Biochemist: How does a binder grip a surface where greasy side chains lie among acidic ones, covering the first without stranding the charges of the second? That is the problem posed by this site on the quinol monooxygenase YgiN from Actinomycetes.

The target is: MSLFVIAETRAAAGQEDRLRTALEGMIEPSLAEPGCISYQPFVDPNDPAHMVIVEEWTGGEALDEHFRTPHFEHVAKVLEEILAEPLVIRRLVAE

The starting design, a 90-residue minibinder, is: SREDERLMREFIEFQEKLERLYELSENNPDLRDFYDEMNSAGGDFLRDFESGALSPEELRKELRKLMTRLAIREAAVESDEEQAAESQSQ

A model of the two together, with the target as the first chain:
Amino acid sequence: MSLFVIAETRAAAGQEDRLRTALEGMIEPSLAEPGCISYQPFVDPNDPAHMVIVEEWTGGEALDEHFRTPHFEHVAKVLEEILAEPLVIRRLVAE
Amino acid sequence: SREDERLMREFIEFQEKLERLYELSENNPDLRDFYDEMNSAGGDFLRDFESGALSPEELRKELRKLMTRLAIREAAVESDEEQAAESQSQ
Repeated sequence: MSLFVIAETRAAAGQEDRLRTALEGMIEPSLAEPGCISYQPFVDPNDPAHMVIVEEWTGGEALDEHFRTPHFEHVAKVLEEILAEPLVIRRLVAE
Repeated sequence: SREDERLMREFIEFQEKLERLYELSENNPDLRDFYDEMNSAGGDFLRDFESGALSPEELRKELRKLMTRLAIREAAVESDEEQAAESQSQ
């Protein structure tokens, strides 16, 4: 059963372009991971500081591997510097 | 002050997440090590704030960084629990 994930980000004032660049940079490396089915960052049309990533993984093991990749470790450090609020990661449960 | 109240609420939220992490770490030494690191960092930042070495805005920024790291690690723990449950269904 695949695993759906939503990550929510909100950039600090003036950091919106850096956030978009950082998340855009995650697309290609994440899709190259064997367990990644989809990885889609979206910008809120009413708030450019607010971006959401909708993700689908083959399962929890794939998500664990994603968190250990160099590209994830790099983006996590960038997010620590530019987010106005803590990163939120949620799993979506079908029901 | 109102600023102090907001900062105290944010620090309480951090401590609440640490308590949950501590509970989850009971049989996971790597998670326990992570808890120790986060708890020590939070304590250092609070001490620096109380001594005047950190401003309220600086403390809030450092707490946000720690909370982001916590969110990532919590998601990894939840994935591990799902893996264990799937294995036991066989």

Structural biologist: Every structure here is a model, and every effect on binding a prediction. We compare each mutant with the template, the best design so far.

Biochemist: Does A71P/A76P/Q83D bind more tightly than the start?

Structural biologist: No, predicted binding is weaker. Neither design settles into a reliable pose, so contacts cannot explain it. Two prolines may disrupt the binder's third helix, where all three mutations lie.

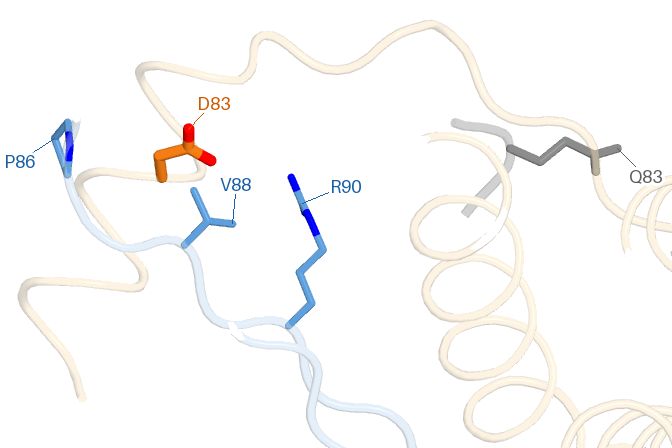
Q83D with the old binder laid onto the new pose, showing the old side chain in gray, the new in orange and target P86, V88 and R90 in blue. In every panel, a dashed line is a polar contact in that particular model; the discussion ignores those that don't recur across predictions.

Biochemist: Is R64V predicted to be the better binder?

Structural biologist: Yes, far better, and it becomes the template. With arginine the pose is uncertain; valine, on the third helix, nestles against the target's L83, E85 and P86. A compact, nonpolar side chain probably suits this loop better than a long, charged one.

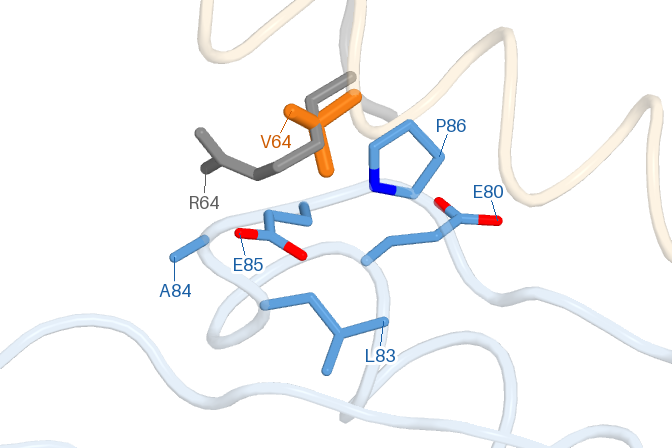
R64V beside target E80, L83, A84, E85 and P86.

Biochemist: Does E13R retain, exceed or fall short of the template's binding?

Structural biologist: It is predicted to retain it, and the template stays. Neither residue at this first-helix position holds on to the target. Elsewhere, binder I72 loses touch with target F67, at no evident cost.

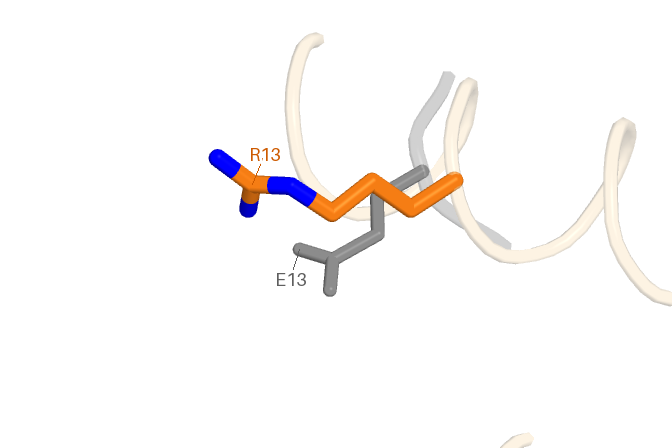
E13R, with no target residue close enough to draw.

Biochemist: Would switching to R69K/A76Q/S79T improve our hit?

Structural biologist: Yes, a predicted improvement, and all three carry forward. Binder K69 rests on target E80, and binder Q76 on target F67, as their predecessors do. Serine 79 reaches only target G60, whereas threonine also meets D64 and hydrogen-bonds to R91. Binder T68 gains contact with target E80, and binder I72 trades target F67 for A76. Threonine's extra methyl may help seat the helix, but the credit is shared.

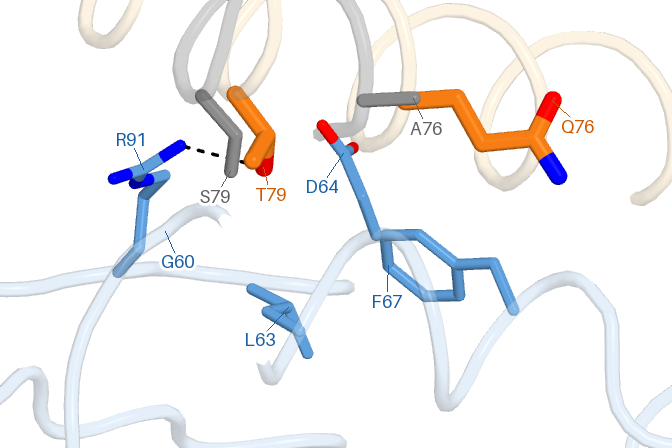
S79T and A76Q with target G60, L63, D64, F67 and R91.

Biochemist: Is binding enhanced by I72Q/E78Q/E82M?

Structural biologist: No, it is diminished in the model, so we keep the template. Binder I72 lies against target F72, A76 and L87; glutamine adds a hydrogen bond to that alanine's backbone but loses the aromatic ring. Binder position 78 exchanges packing against target R91 for a backbone hydrogen bond, while M82 only grazes R91, giving up glutamate's salt bridge. The new bonds apparently do not repay the lost hydrophobic contact and charge pairing.

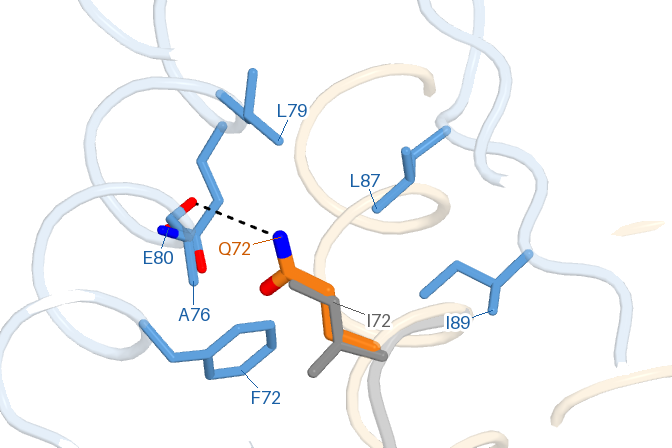
I72Q among target F72, A76, L79, E80, L87 and I89.

Biochemist: If we make E13R on this template, do we lose affinity?

Structural biologist: No, predicted affinity is kept, and the template stands. Binder position 13 again has no lasting partner. Binder Q83 picks up target E61, without a discernible benefit.

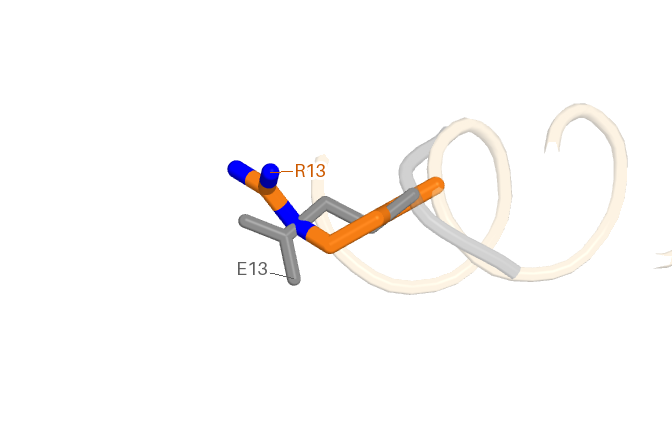
E13R, with no target residue within drawing range.

Biochemist: Does I72K/Q76F bind more tightly?

Structural biologist: No, modeled binding is weaker, and we leave it. Lysine at binder 72 keeps target F72 but loses A76 and L87. Phenylalanine at binder 76 spreads from target F67 onto D64 and R68. The pose shifts, and binder T79 loses target G60 and its hydrogen bond to R91. A charge in a greasy patch, a bulky ring or both could be displacing the helix.

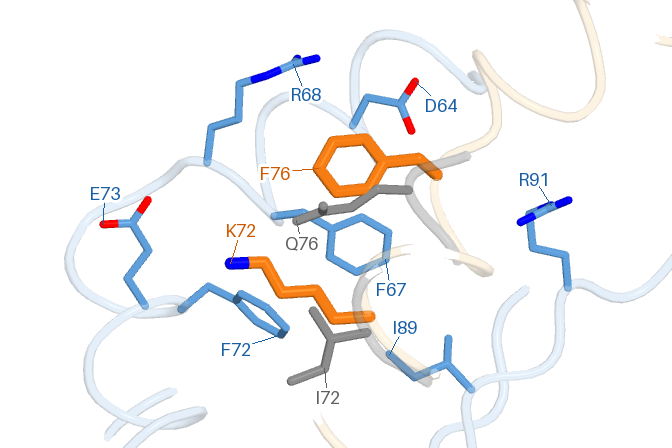
I72K and Q76F with target D64, F67, R68, F72, E73, I89 and R91.

Biochemist: Is D80Q/Q83A predicted to be the better binder?

Structural biologist: Yes, better, and it is our new template. Binder D80 sits near target D64, acid against acid; neutral glutamine hydrogen-bonds to it instead. Alanine at binder 83 keeps target G60 and adds E61, and binder T79 now reaches target L63. Relieved repulsion and a closer fit are both plausible, and this pair cannot separate them.

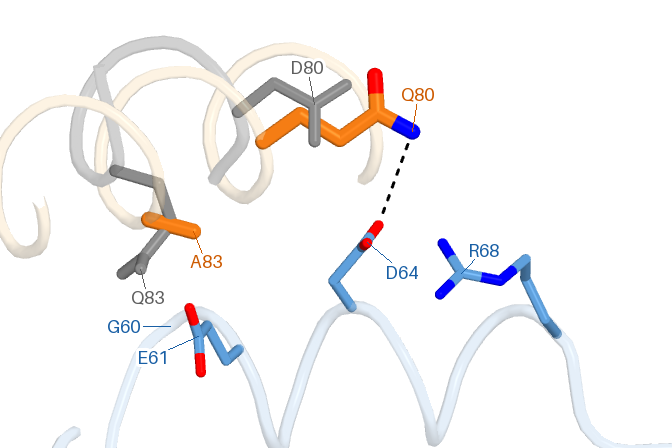
Q83A and D80Q facing target G60, E61, D64 and R68.

Biochemist: How does V64L/K65R measure up to the template?

Structural biologist: It falls far short in the prediction and is dropped. Leucine at binder 64 keeps target A84, E85 and P86 but loses L83. Arginine at binder 65 preserves lysine's contact with target E80 and salt bridge to E81. Farther along, binder A83 leaves target G60. Leucine may fit the loop poorly, though these modest changes hardly explain so large a fall.

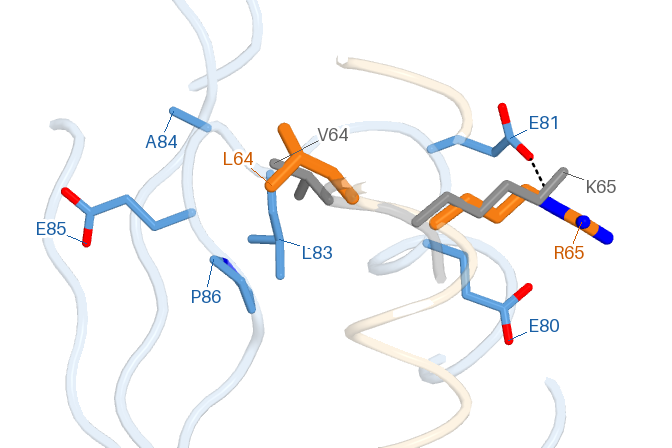
V64L and K65R with target E80, E81, L83, A84, E85 and P86.

Biochemist: Would K61A/I72V/Q76L improve our hit?

Structural biologist: No, it is a predicted setback, so the template holds. Binder K61 only brushes target E81, and alanine forfeits that. The shorter valine at binder 72 keeps target F72 but misses A76 and L87. Leucine at binder 76 adds target D64 to F67. The salt bridge from binder E78 to target R91 disappears, as does binder A83's contact with target G60. An underfilled hydrophobic patch may contribute.

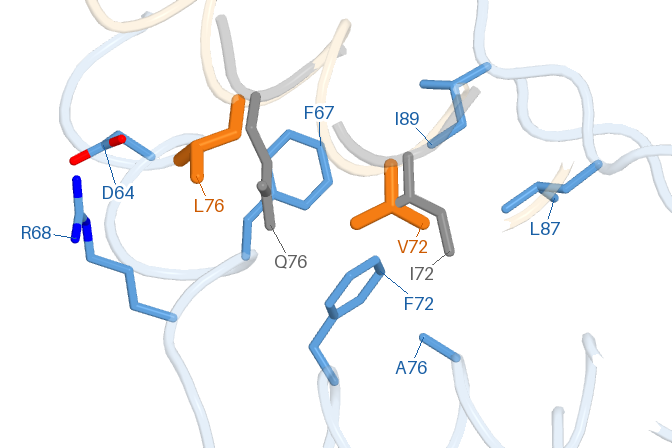
I72V and Q76L with target D64, F67, R68, F72, A76, L87 and I89.

Biochemist: Does K69Y/A75P/E82D enhance binding?

Structural biologist: No, computed binding is greatly diminished, and none carries forward. Tyrosine at binder 69 adds a hydrogen bond to target E80. Proline at binder 75 keeps target F67 but swaps I89 for R91, and the shorter D82 loses glutamate's salt bridge to target R91. The pose moves, separating binder K65, T68 and I72 from target E81, E80 and A76, respectively. Proline lacks the amide hydrogen a helix needs, making it a suspect, though it is not tested alone.

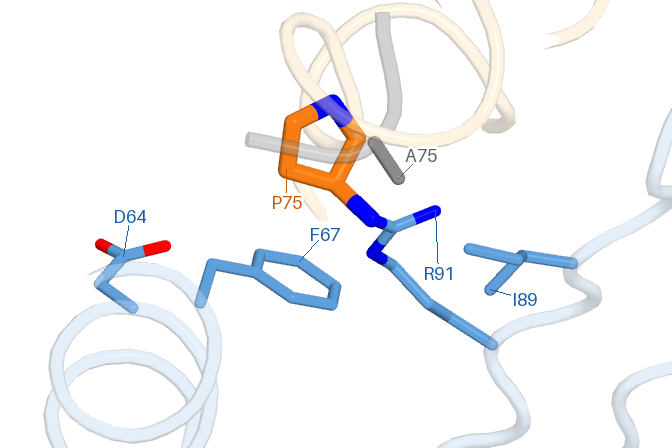
A75P near target D64, F67, I89 and R91.

Biochemist: Do we lose affinity with A71L/E86S?

Structural biologist: Yes, predicted affinity falls, and we keep the template. Binder A71 skims target L87 and I89, and leucine merely skims P86 and L87, so the bulk buys little. Binder E86 hydrogen-bonds to the backbone of target G60; serine, probably too short, makes no stable contact.

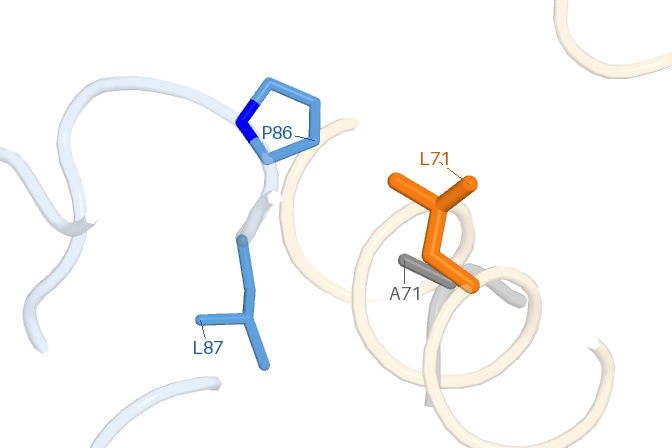
A71L beside target P86 and L87.

Biochemist: Does E78Q/E86R bind more tightly?

Structural biologist: No, it is expected to bind more weakly and is set aside. Glutamine at binder 78 still touches target R91 but cannot form glutamate's salt bridge. Arginine at binder 86 loses the hydrogen bond to target G60, which binder A83 also leaves. Both acids seem useful, though their shares are unknown.

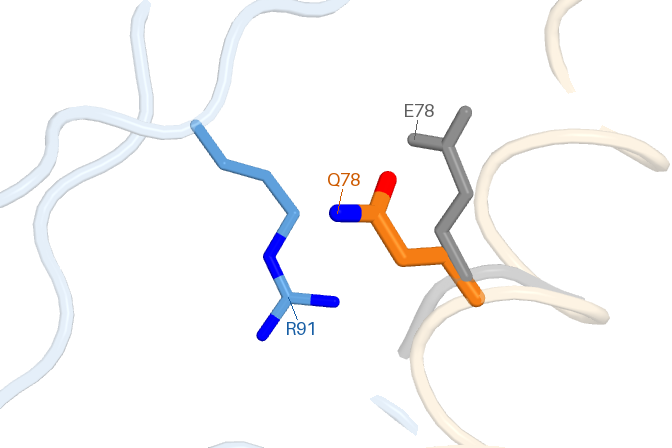
E78Q next to target R91.

Biochemist: Is V64N/T68I predicted to be the better binder?

Structural biologist: No, worse, and the template is unchanged. Asparagine at binder 64 replaces valine's packing along the loop with a hydrogen bond to the backbone of target L83. Isoleucine at binder 68 keeps target E80 and L87 and adds L83 and P86, but loses threonine's hydrogen bond to the L87 backbone. Each position seems to get chemistry better suited to the other.

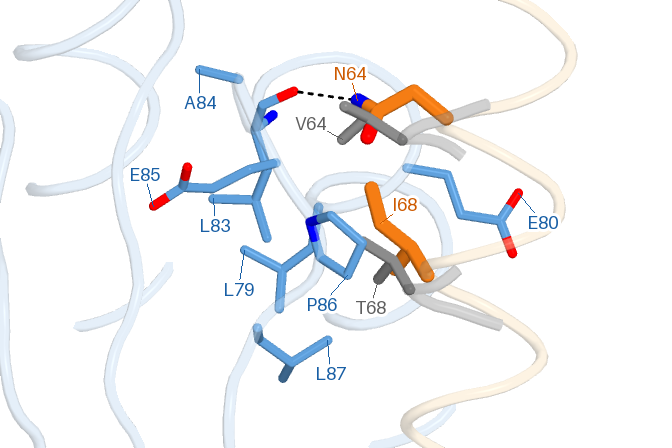
T68I and V64N with target L79, E80, L83, A84, E85, P86 and L87.

Biochemist: Where does D44Q stand against the template?

Structural biologist: It retains the predicted binding and is not adopted. This position is on the binder's second helix, where neither side chain consistently reaches the target.

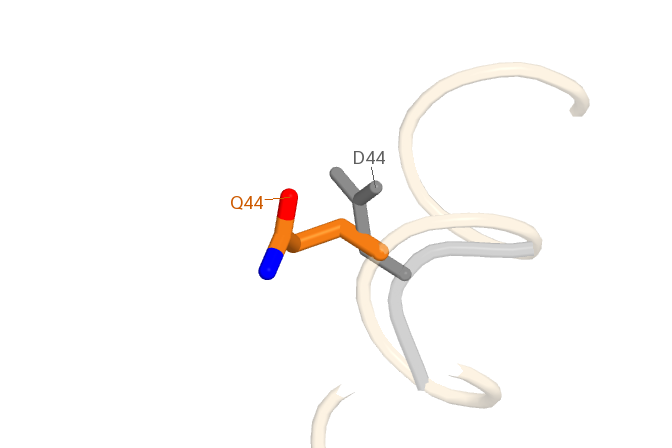
D44Q, with no target residue near enough to show.

Biochemist: Would T68V improve our hit?

Structural biologist: No, it is a large predicted setback, so threonine stays. Valine has nearly the same shape, with a methyl replacing the hydroxyl. It keeps target E80 but loses both the contact and the backbone hydrogen bond with L87, and binder V64 slips off target L83 and P86. This single mutation suggests that the hydroxyl, which isoleucine also lacks, helps hold the helix against the loop.

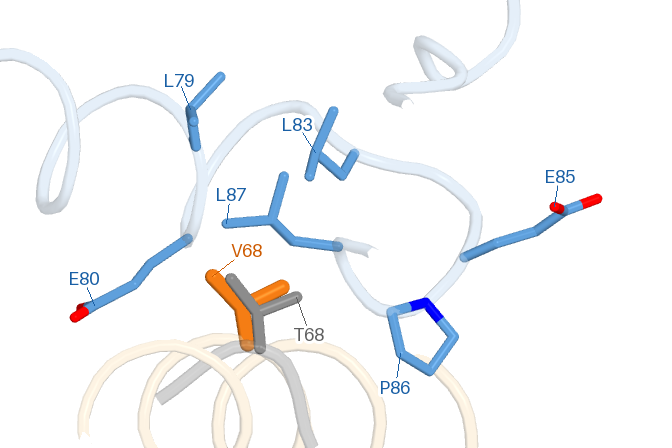
T68V with target L79, E80, L83, E85, P86 and L87.

Biochemist: Which design is best overall?

Structural biologist: The one carrying R64V/R69K/A76Q/S79T/D80Q/Q83A. It has a confidently modeled interface and is predicted to bind far better than the start.

Its sequence is: SREDERLMREFIEFQEKLERLYELSENNPDLRDFYDEMNSAGGDFLRDFESGALSPEELRKELVKLMTKLAIREAQVETQEEAAAESQSQ

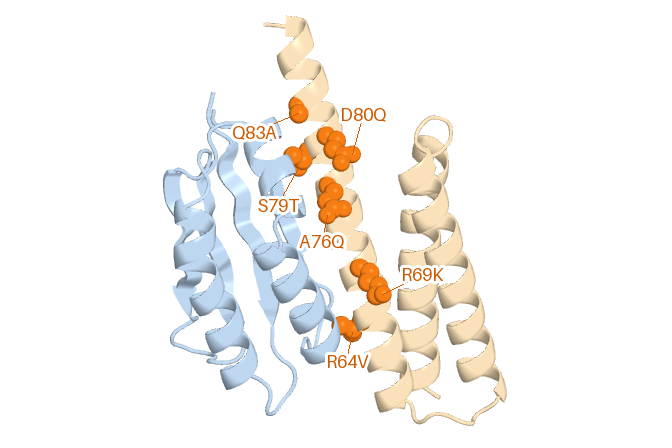
The final complex, with the target in pale blue, the binder in pale orange and side chains that differ from the start as orange spheres.

Biochemist: So what does this target want from a binder?

Structural biologist: The predictions favor one intact helix with closely fitted side chains. Single mutations give the clearest evidence, for binder V64 against the target's L83–P86 loop and binder T68 bonding to the target's L87 backbone. Combined mutants and contacts suggest the rest: binder I72 covering target F72, A76 and L87, with binder A75, Q76 and T79 around target F67, and a small binder A83 by target G60.

Among polar partners, they favor binder K65 and K69 by target E81 and E80, a neutral binder Q80 facing target D64, binder E78 and E82 pairing with target R91, and binder E86 reaching the target's G60 backbone. They disfavor prolines in this helix, an acid facing target D64, polar or shorter replacements for binder I72, and losing the hydroxyl at binder 68.